Reshaping a nanobody against a fructose transporter subunit

The target was the fructose PTS transporter subunit IIA from Lachnospiraceae, or possibly one domain of it: MLPMINRNCMIRENEPLNKAEIIEKMVNVFHTEGYLNDRDLFHKDILAREEVFSTYIGYGIGLPHGKSDAVKDAGIAVAKLKHPVTWNEASGESVDLILMIAVKAGEGNDLHLQVISKLSRLLMHEDFRDQLKNGDLDELHAVLTEKLS

The starting nanobody was: QVQLVESGGGLVQAGGSLRLSCAASRRLSDFFAIAWFRQAPGKEREFVAKIRWDDGSTTYGDSVKGRFTISRDNAEYLVYLQMDSLKPEDTAVYYCAAQGLRLDYNEPALYHYWGQGTQVTVSS

Predicted structure:
């Protein structure tokens, strides 16, 4: 079973991208690291969730997520963006930090809600957000492992 | 620290009305949404109504839609729940809650600050 927090699922993106491009890149990271049984299905499930309502949560942070039969092991992928990406097209709101959550679909399992709830409670705190935004990826891995394990 | 204090609960006959108030110790604009939840004996907390601070939009649970109205005052410290056409099924402890992040879910687990609750009892 792969760990929920994996340093190899954390990237820094220095090129300007759009929302669709960074989502696809993060899906590919999950797949390369063995979190997905079906890359294309997970990609479709994430996009479908995003179409319901943008996952912009405030403070320049996006939280794309989805329950999917394509998920082998639950995980969180992180992208730190040099160039902010519009996350809510209607409002023009942009993100420079993305936390993508992959959770396996399962009857009677609220794991996706538990993960979102725990992460959101941490993200309420400015010092936690600053650690994620200002630290390098090794520091980000350490903080997420400490707080979410 | 954030404090939310509910008031206005009590005993009312079916068909009657009550108005609940939620007083916040901080400006409501510090939050993305303020909501009311309720919990009847032996049941889980149920979403009642939400008002988003950014656009003023409101959302209602199916069981209360058309009967309850959530609103806010201009001073940014009070949220109200006007409850009309009350039914015995509306009997519960009503809680005010606030979201610190924009999480477009009505699940109690995704609200970060909670009041102590106020009892509403609707007699038949």
């Amino acid at each position: 079973m792969l760990p929920m927090i994996n340093r190899n699922c954390m990237i820094r993106e220095n090129e300007p991208l759009n929302k669709a491009e960074i989502i696809e890149k993060m899906v590919n990271v999950f797949h390369t690291e063995g979190y997905l049984n079906d890359r294309d299905l997970f990609h479709k499930d994430i996009l479908a969730r995003e179409e319901v309502f943008s996952t912009y949560i405030g403070y320049g942070i996006g939280l794309p997520h989805g329950k999917s039969d394509a998920v082998k092991d639950a995980g969180i992928a992180v992208a730190k963006l040099k160039h902010p990406v519009t996350w809510n097209e209607a409002s023009g709101e942009s993100v420079d930090l993305i936390l993508m959550i992959a959770v396996k679909a399962g009857e009677g399992n609220d794991l996706h809600l538990q993960v979102i709830s725990k992460l959101s409670r941490l993200l309420m705190h400015e010092d936690f957000r600053d650690q994620l935004k200002n630290g390098d990826l090794d520091e980000l891995h350490a903080v997420l492992t400490e707080k979410l394990s | 620290q954030v404090q939310l204090v509910e008031s206005g609960g009590g005993l009312v006959q079916a068909g009657g009305s009550l108005r609940l108030s939620c007083a916040a110790s901080r400006r409501l604009s510090d939050f993305f949404a303020i909501a009311w939840f309720r919990q009847a004996p032996g049941k889980e907390r149920e979403f009642v109504a939400k008002i988003r601070w950014d656009d003023g939009s409101t959302t209602y649970g199916d069981s209360v839609k058309g009967r309850f109205t959530i609103s806010r005052d201009n001073a940014e410290y009070l949220v109200y729940l006007q409850m009309d056409s009350l039914k015995p099924e509306d009997t519960a402890v009503y809680y005010c809650a606030a979201q610190g992040l924009r999480l477009d879910y009505n699940e109690p687990a995704l609200y970060h600050y909670w009041g102590q609750g106020t009892q509403v009892t609707v007699s038949s």

The site combined a target loop, carrying F53, I57 and Y59, with a helical stretch from H112 to M124 and the polar residues R49 and H65. The nanobody met it through CDR3, its third binding loop. Both chains are numbered sequentially, without an antibody numbering scheme. All structures and outcomes here were computed, and none came from an experiment.

The first trial made two CDR3 changes, L103Y and D104L, and was predicted to impair binding severely. Binder L103 had only grazed target I57, L63, I116 and S120, while binder D104 rested against target F53. The variant could not be placed reliably. Tyrosine may have been too bulky, but neither change was tested alone.

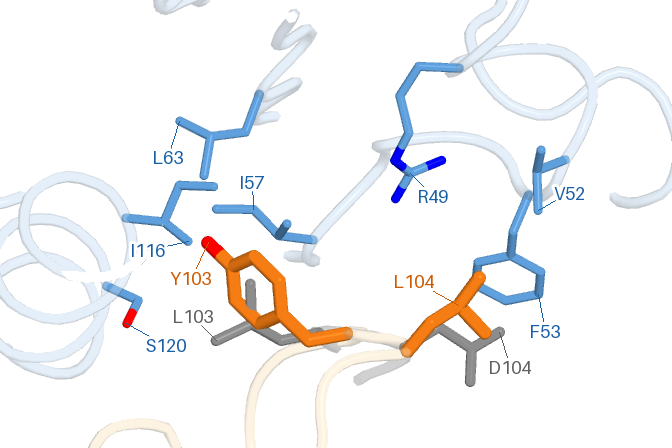
L103Y and D104L near target F53, I57 and I116, with old side chains gray, new ones orange and target residues blue. Here and below, any dashes link polar atoms that lie close in one sampled model; the text goes by what most predictions agree on, which may be fewer bonds.

Trial 2 tried F32R in CDR1 and left predicted binding essentially unchanged. Phenylalanine and arginine both just brushed target I57, G58 and Y59, probably too lightly for their different chemistry to matter. The starting design remained the current lead.

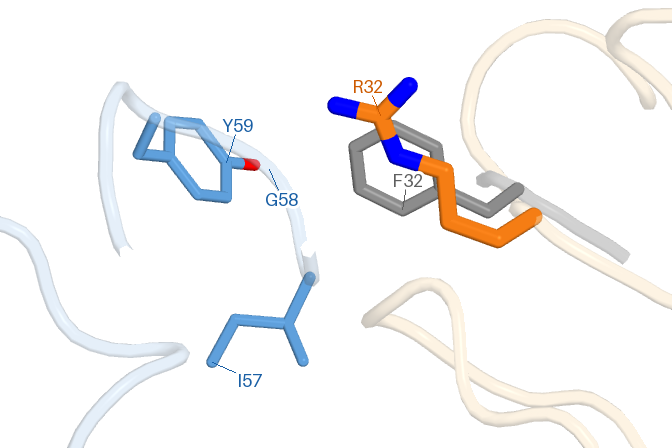
F32R beside target I57, G58 and Y59.

Trial 3 combined L101F and Y105R in CDR3 and was inferior by the score. Binder F101 covered the same largely hydrophobic patch as leucine had: target I57, Y59, S120, L123 and M124. Binder Y105, however, had hydrogen-bonded to target R49 and H65, whereas arginine merely skimmed target H112 and L113. A positive side chain is a poor partner for R49, so the lost bonds were a plausible cause, though L101F may have contributed.

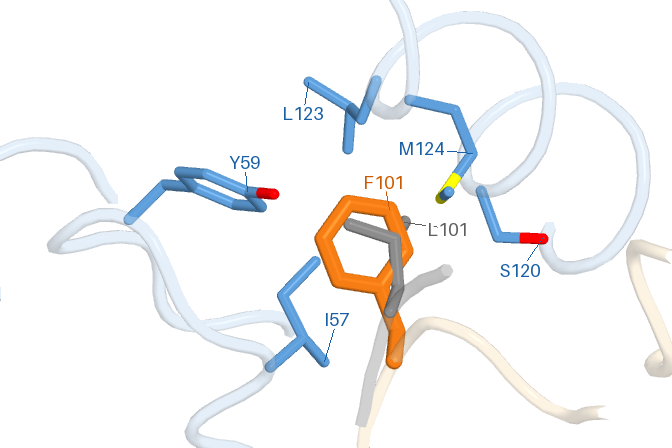
L101F among target I57, Y59, S120, L123 and M124.

In trial 4, the CDR3 changes R102Q and L103N were predicted to impair binding greatly. Binder R102 had lain against target I57, bonded to it backbone to backbone, and formed a salt bridge with target E93. Glutamine lacks the charge for that bridge, and asparagine at 103 put a polar group near mostly oily residues. Either could have mattered, but there was no dependable model of the new complex.

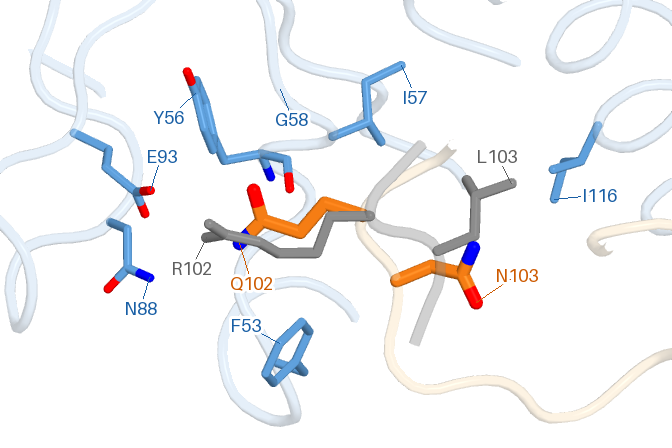
R102Q and L103N overlaid on the earlier pose, near target Y56, I57, E93 and I116.

Trial 5 introduced A109L in CDR3, which was superior by the score. Alanine had engaged the helix through backbone hydrogen bonds to target S117 and R121. Leucine kept the bond to S117, lacked the one to R121 in this model, and laid its side chain across target L113, Q114 and S117. The longer nonpolar group probably covered surface that a methyl could not reach. This variant became the current lead.

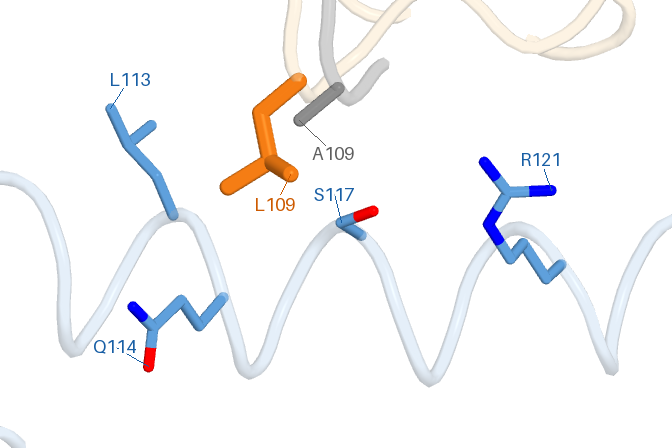
A109L with target L113, Q114, S117 and R121.

Trial 6 paired G100V with L110E in CDR3, and the result was far inferior by the score. Binder G100 had made only glancing contact with target M124, while binder L110 nestled against target L113, I116 and S117. No trustworthy pose emerged. Burying glutamate against hydrocarbon is costly, and valine restricts a backbone that glycine leaves flexible, so either change could have been responsible.

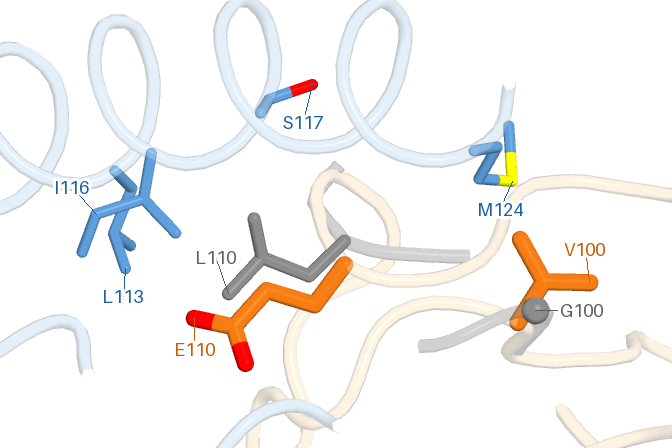
G100V and L110E overlaid on the earlier pose, with target L113, I116, S117 and M124.

H112Y, the CDR3 change in trial 7, came out about level by the score. Binder H112 had hydrogen-bonded to target S120 and leaned on R121 and M124, and tyrosine retained only the R121 contact. Elsewhere, binder R102 gained packing with target Y56 and binder L103 with target I57, while binder L101 lost target L123. These shifts may have cancelled out. The change was not kept.

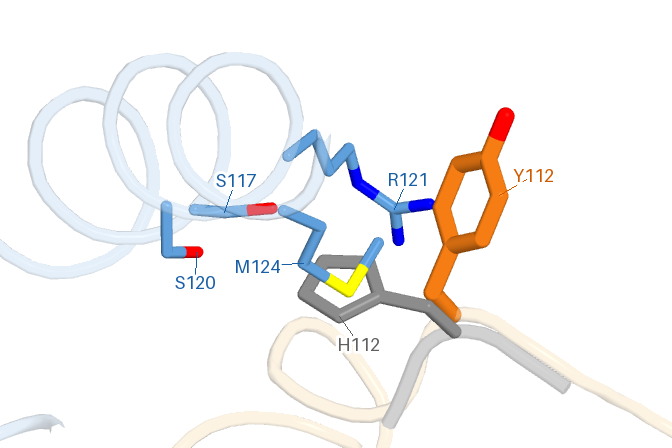
H112Y near target S117, S120, R121 and M124.

Trial 8 brought I34M in CDR1 together with Q99I in CDR3 and was predicted to improve binding. Neither position touched the target steadily, before or after. Binder F32 now met target F53, and binder R102 packed against target Y56 and hydrogen-bonded to its backbone. In exchange, the salt bridge to target E93 disappeared, as did the packing of binder L101 on target L123 and binder Y105 on target H65. The changes may have adjusted the loops from within, although the contacts offered no direct explanation. Both entered the current lead.

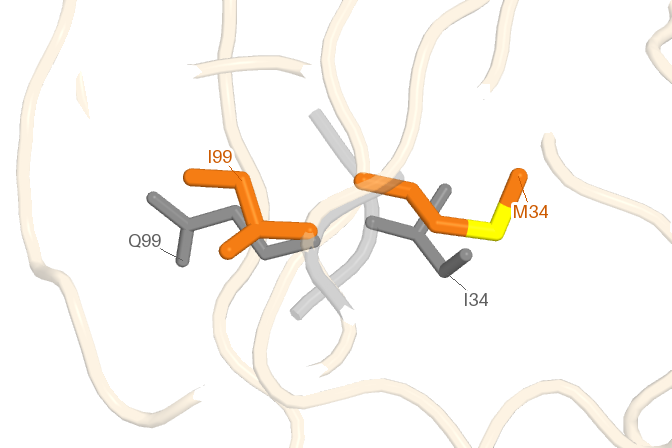
I34M and Q99I, with no target residue close enough to be drawn.

In trial 9, L103I and Y111F in CDR3 proved superior by the score. Binder position 103 sat against target I57 with either side chain, and position 111 stayed at the fringe of target R121. Nearby, binder L101 recovered target L123, and binder R102 gained a hydrogen bond to the backbone of target S54. These conservative swaps perhaps seated the loop better, though their separate effects were unknown. Both were carried forward.

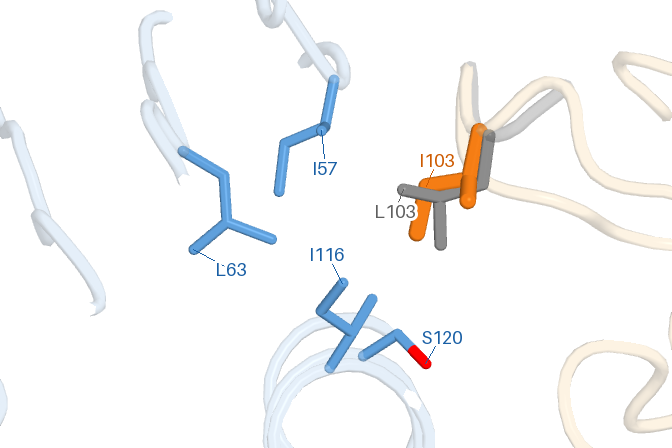
L103I beside target I57, L63, I116 and S120.

Trial 10 tested H112D and Y113P at the end of CDR3 and was predicted to impair binding sharply. Both original binder residues had rested on target M124, with the histidine also bonding to target S120. The variant's placement was uncertain. Replacing the aromatic rings may have uncovered the methionine, and proline could also have distorted the backbone.

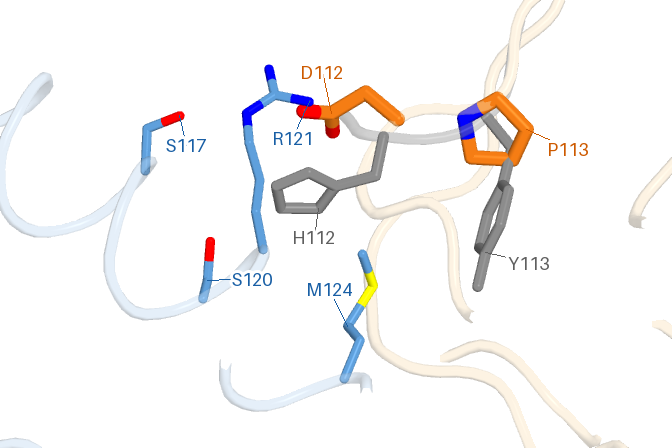
H112D and Y113P overlaid on the earlier pose, near target S120, R121 and M124.

Trial 11 made the single CDR3 change E107P, which was greatly inferior by the score. Binder E107 had lain against target L113, and the proline variant found no convincing fit. Proline removes a backbone hydrogen-bond donor and limits rotation, so the damage may have extended to the shape of the loop.

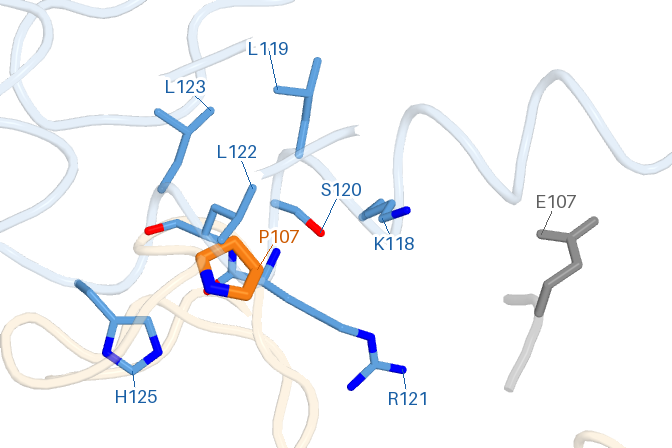
E107P overlaid on the earlier pose, with target K118 through L123 and H125.

Trial 12 combined L101F with E107L, a pair predicted to impair binding heavily. Binder L101 had spanned the patch between target I57 and M124, and binder E107 had contacted target L113. The new contacts could not be assigned with confidence. Phenylalanine at 101 had again appeared in a losing variant, which hinted at crowding without isolating it.

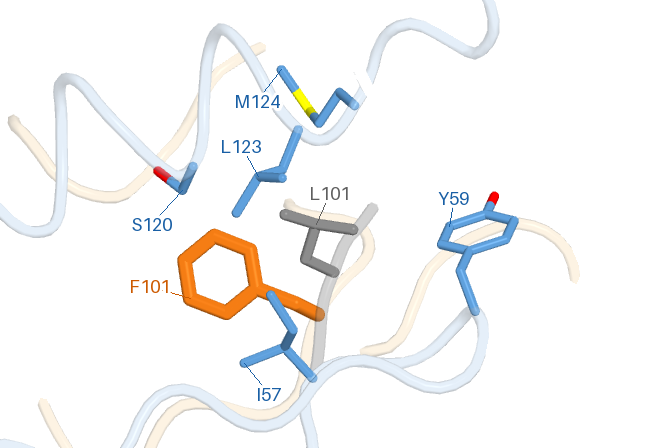
L101F overlaid on the earlier pose, among target I57, Y59, L123 and M124.

With L101S and H112E, trial 13 was far inferior by the score. Serine is small and polar, ill suited to replace leucine against target I57, Y59, L123 and M124. Glutamate replaced the binder histidine that bonded to target S120. Without a reliable pose or a test of L101S alone, the serine's share of the loss remained unclear.

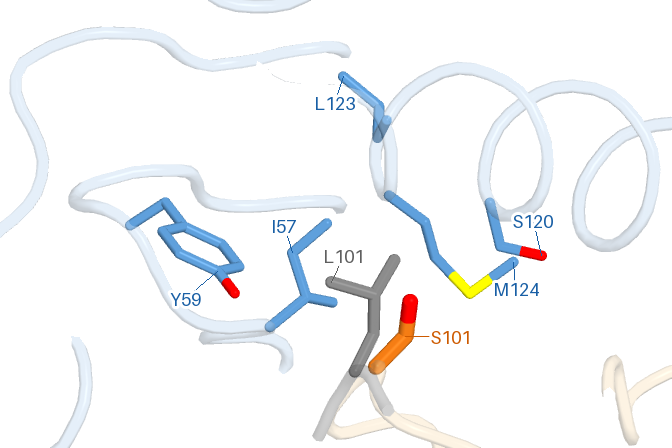
L101S overlaid on the earlier pose, among target I57, Y59, L123 and M124.

Trial 14 took H112E alone, and it was predicted to impair binding severely. Glutamate still touched target M124 but lost the bond to target S120, and binder F32, R52 and R102 all came away from target F53. Tyrosine had given up the same bond at little cost in an earlier lead, so that loss seemed an insufficient explanation. More likely, adding a negative charge or removing the ring disturbed how the whole nanobody sat.

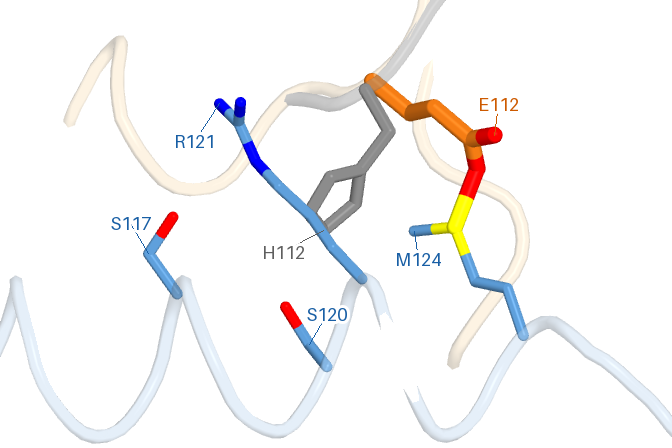
H112E near target S117, S120, R121 and M124.

Trial 15 joined L109K and H112N and was much inferior by the score. Binder L109 had covered target L113, Q114 and S117, while binder H112 engaged target S120 and M124. The variant could not be positioned confidently. Charge at a packing position and loss of the histidine ring were both plausible causes.

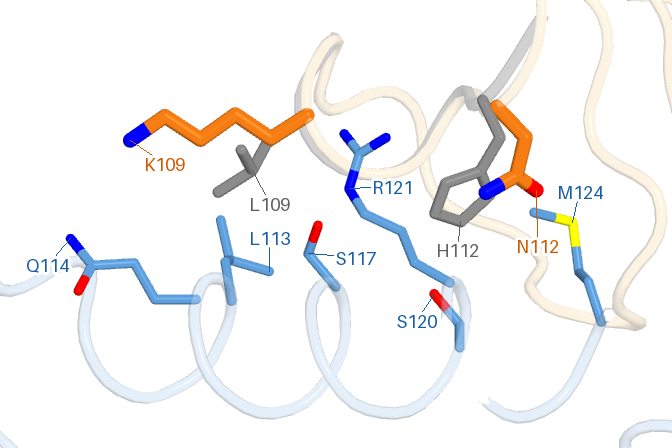
L109K and H112N overlaid on the earlier pose, with target L113, Q114, S117, S120 and M124.

The best design came from trial 9 and carried I34M, Q99I, L103I, A109L and Y111F. It was far superior to the start by the score, with moderate confidence in its predicted interface. Its sequence was: QVQLVESGGGLVQAGGSLRLSCAASRRLSDFFAMAWFRQAPGKEREFVAKIRWDDGSTTYGDSVKGRFTISRDNAEYLVYLQMDSLKPEDTAVYYCAAIGLRIDYNEPLLFHYWGQGTQVTVSS

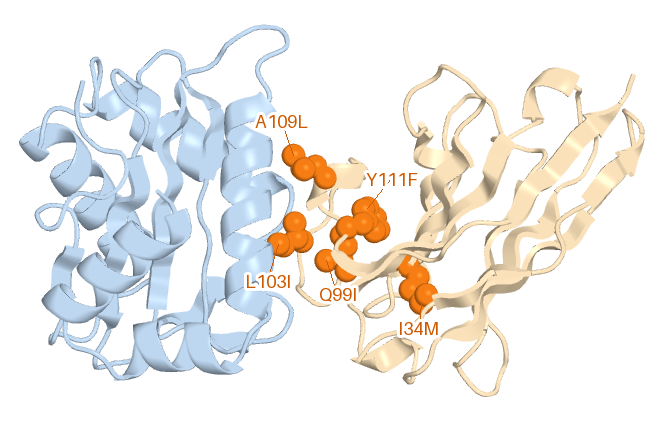
The final complex, with the target pale blue, the binder pale orange and side chains that differ from the start as orange spheres.

The predictions favored a CDR3 that laid nonpolar side chains across the target's loop and helix. Binder L101 bridged target I57, Y59, L123 and M124, binder I103 met target I57, and binder L109 and L110 covered the helix around target L113 and S117. Leucine at 109 was the only gain traced to a single change, while M34 with I99, and I103 with F111, helped as pairs.

Around that core, the favored design had binder R102 bonding to the target loop's backbone, Y105 bonding to target R49 and H65, and binder F32, R52 and D104 gathered on target F53. Rings at binder 112 and 113 covered target M124, and tyrosine was tolerated at 112. The clearest things to avoid in the binder were glutamate at 112 and proline at 107. Charge at 109 or 110, arginine at 105, and phenylalanine or serine at 101 also looked unfavorable, though each was tested only alongside another change.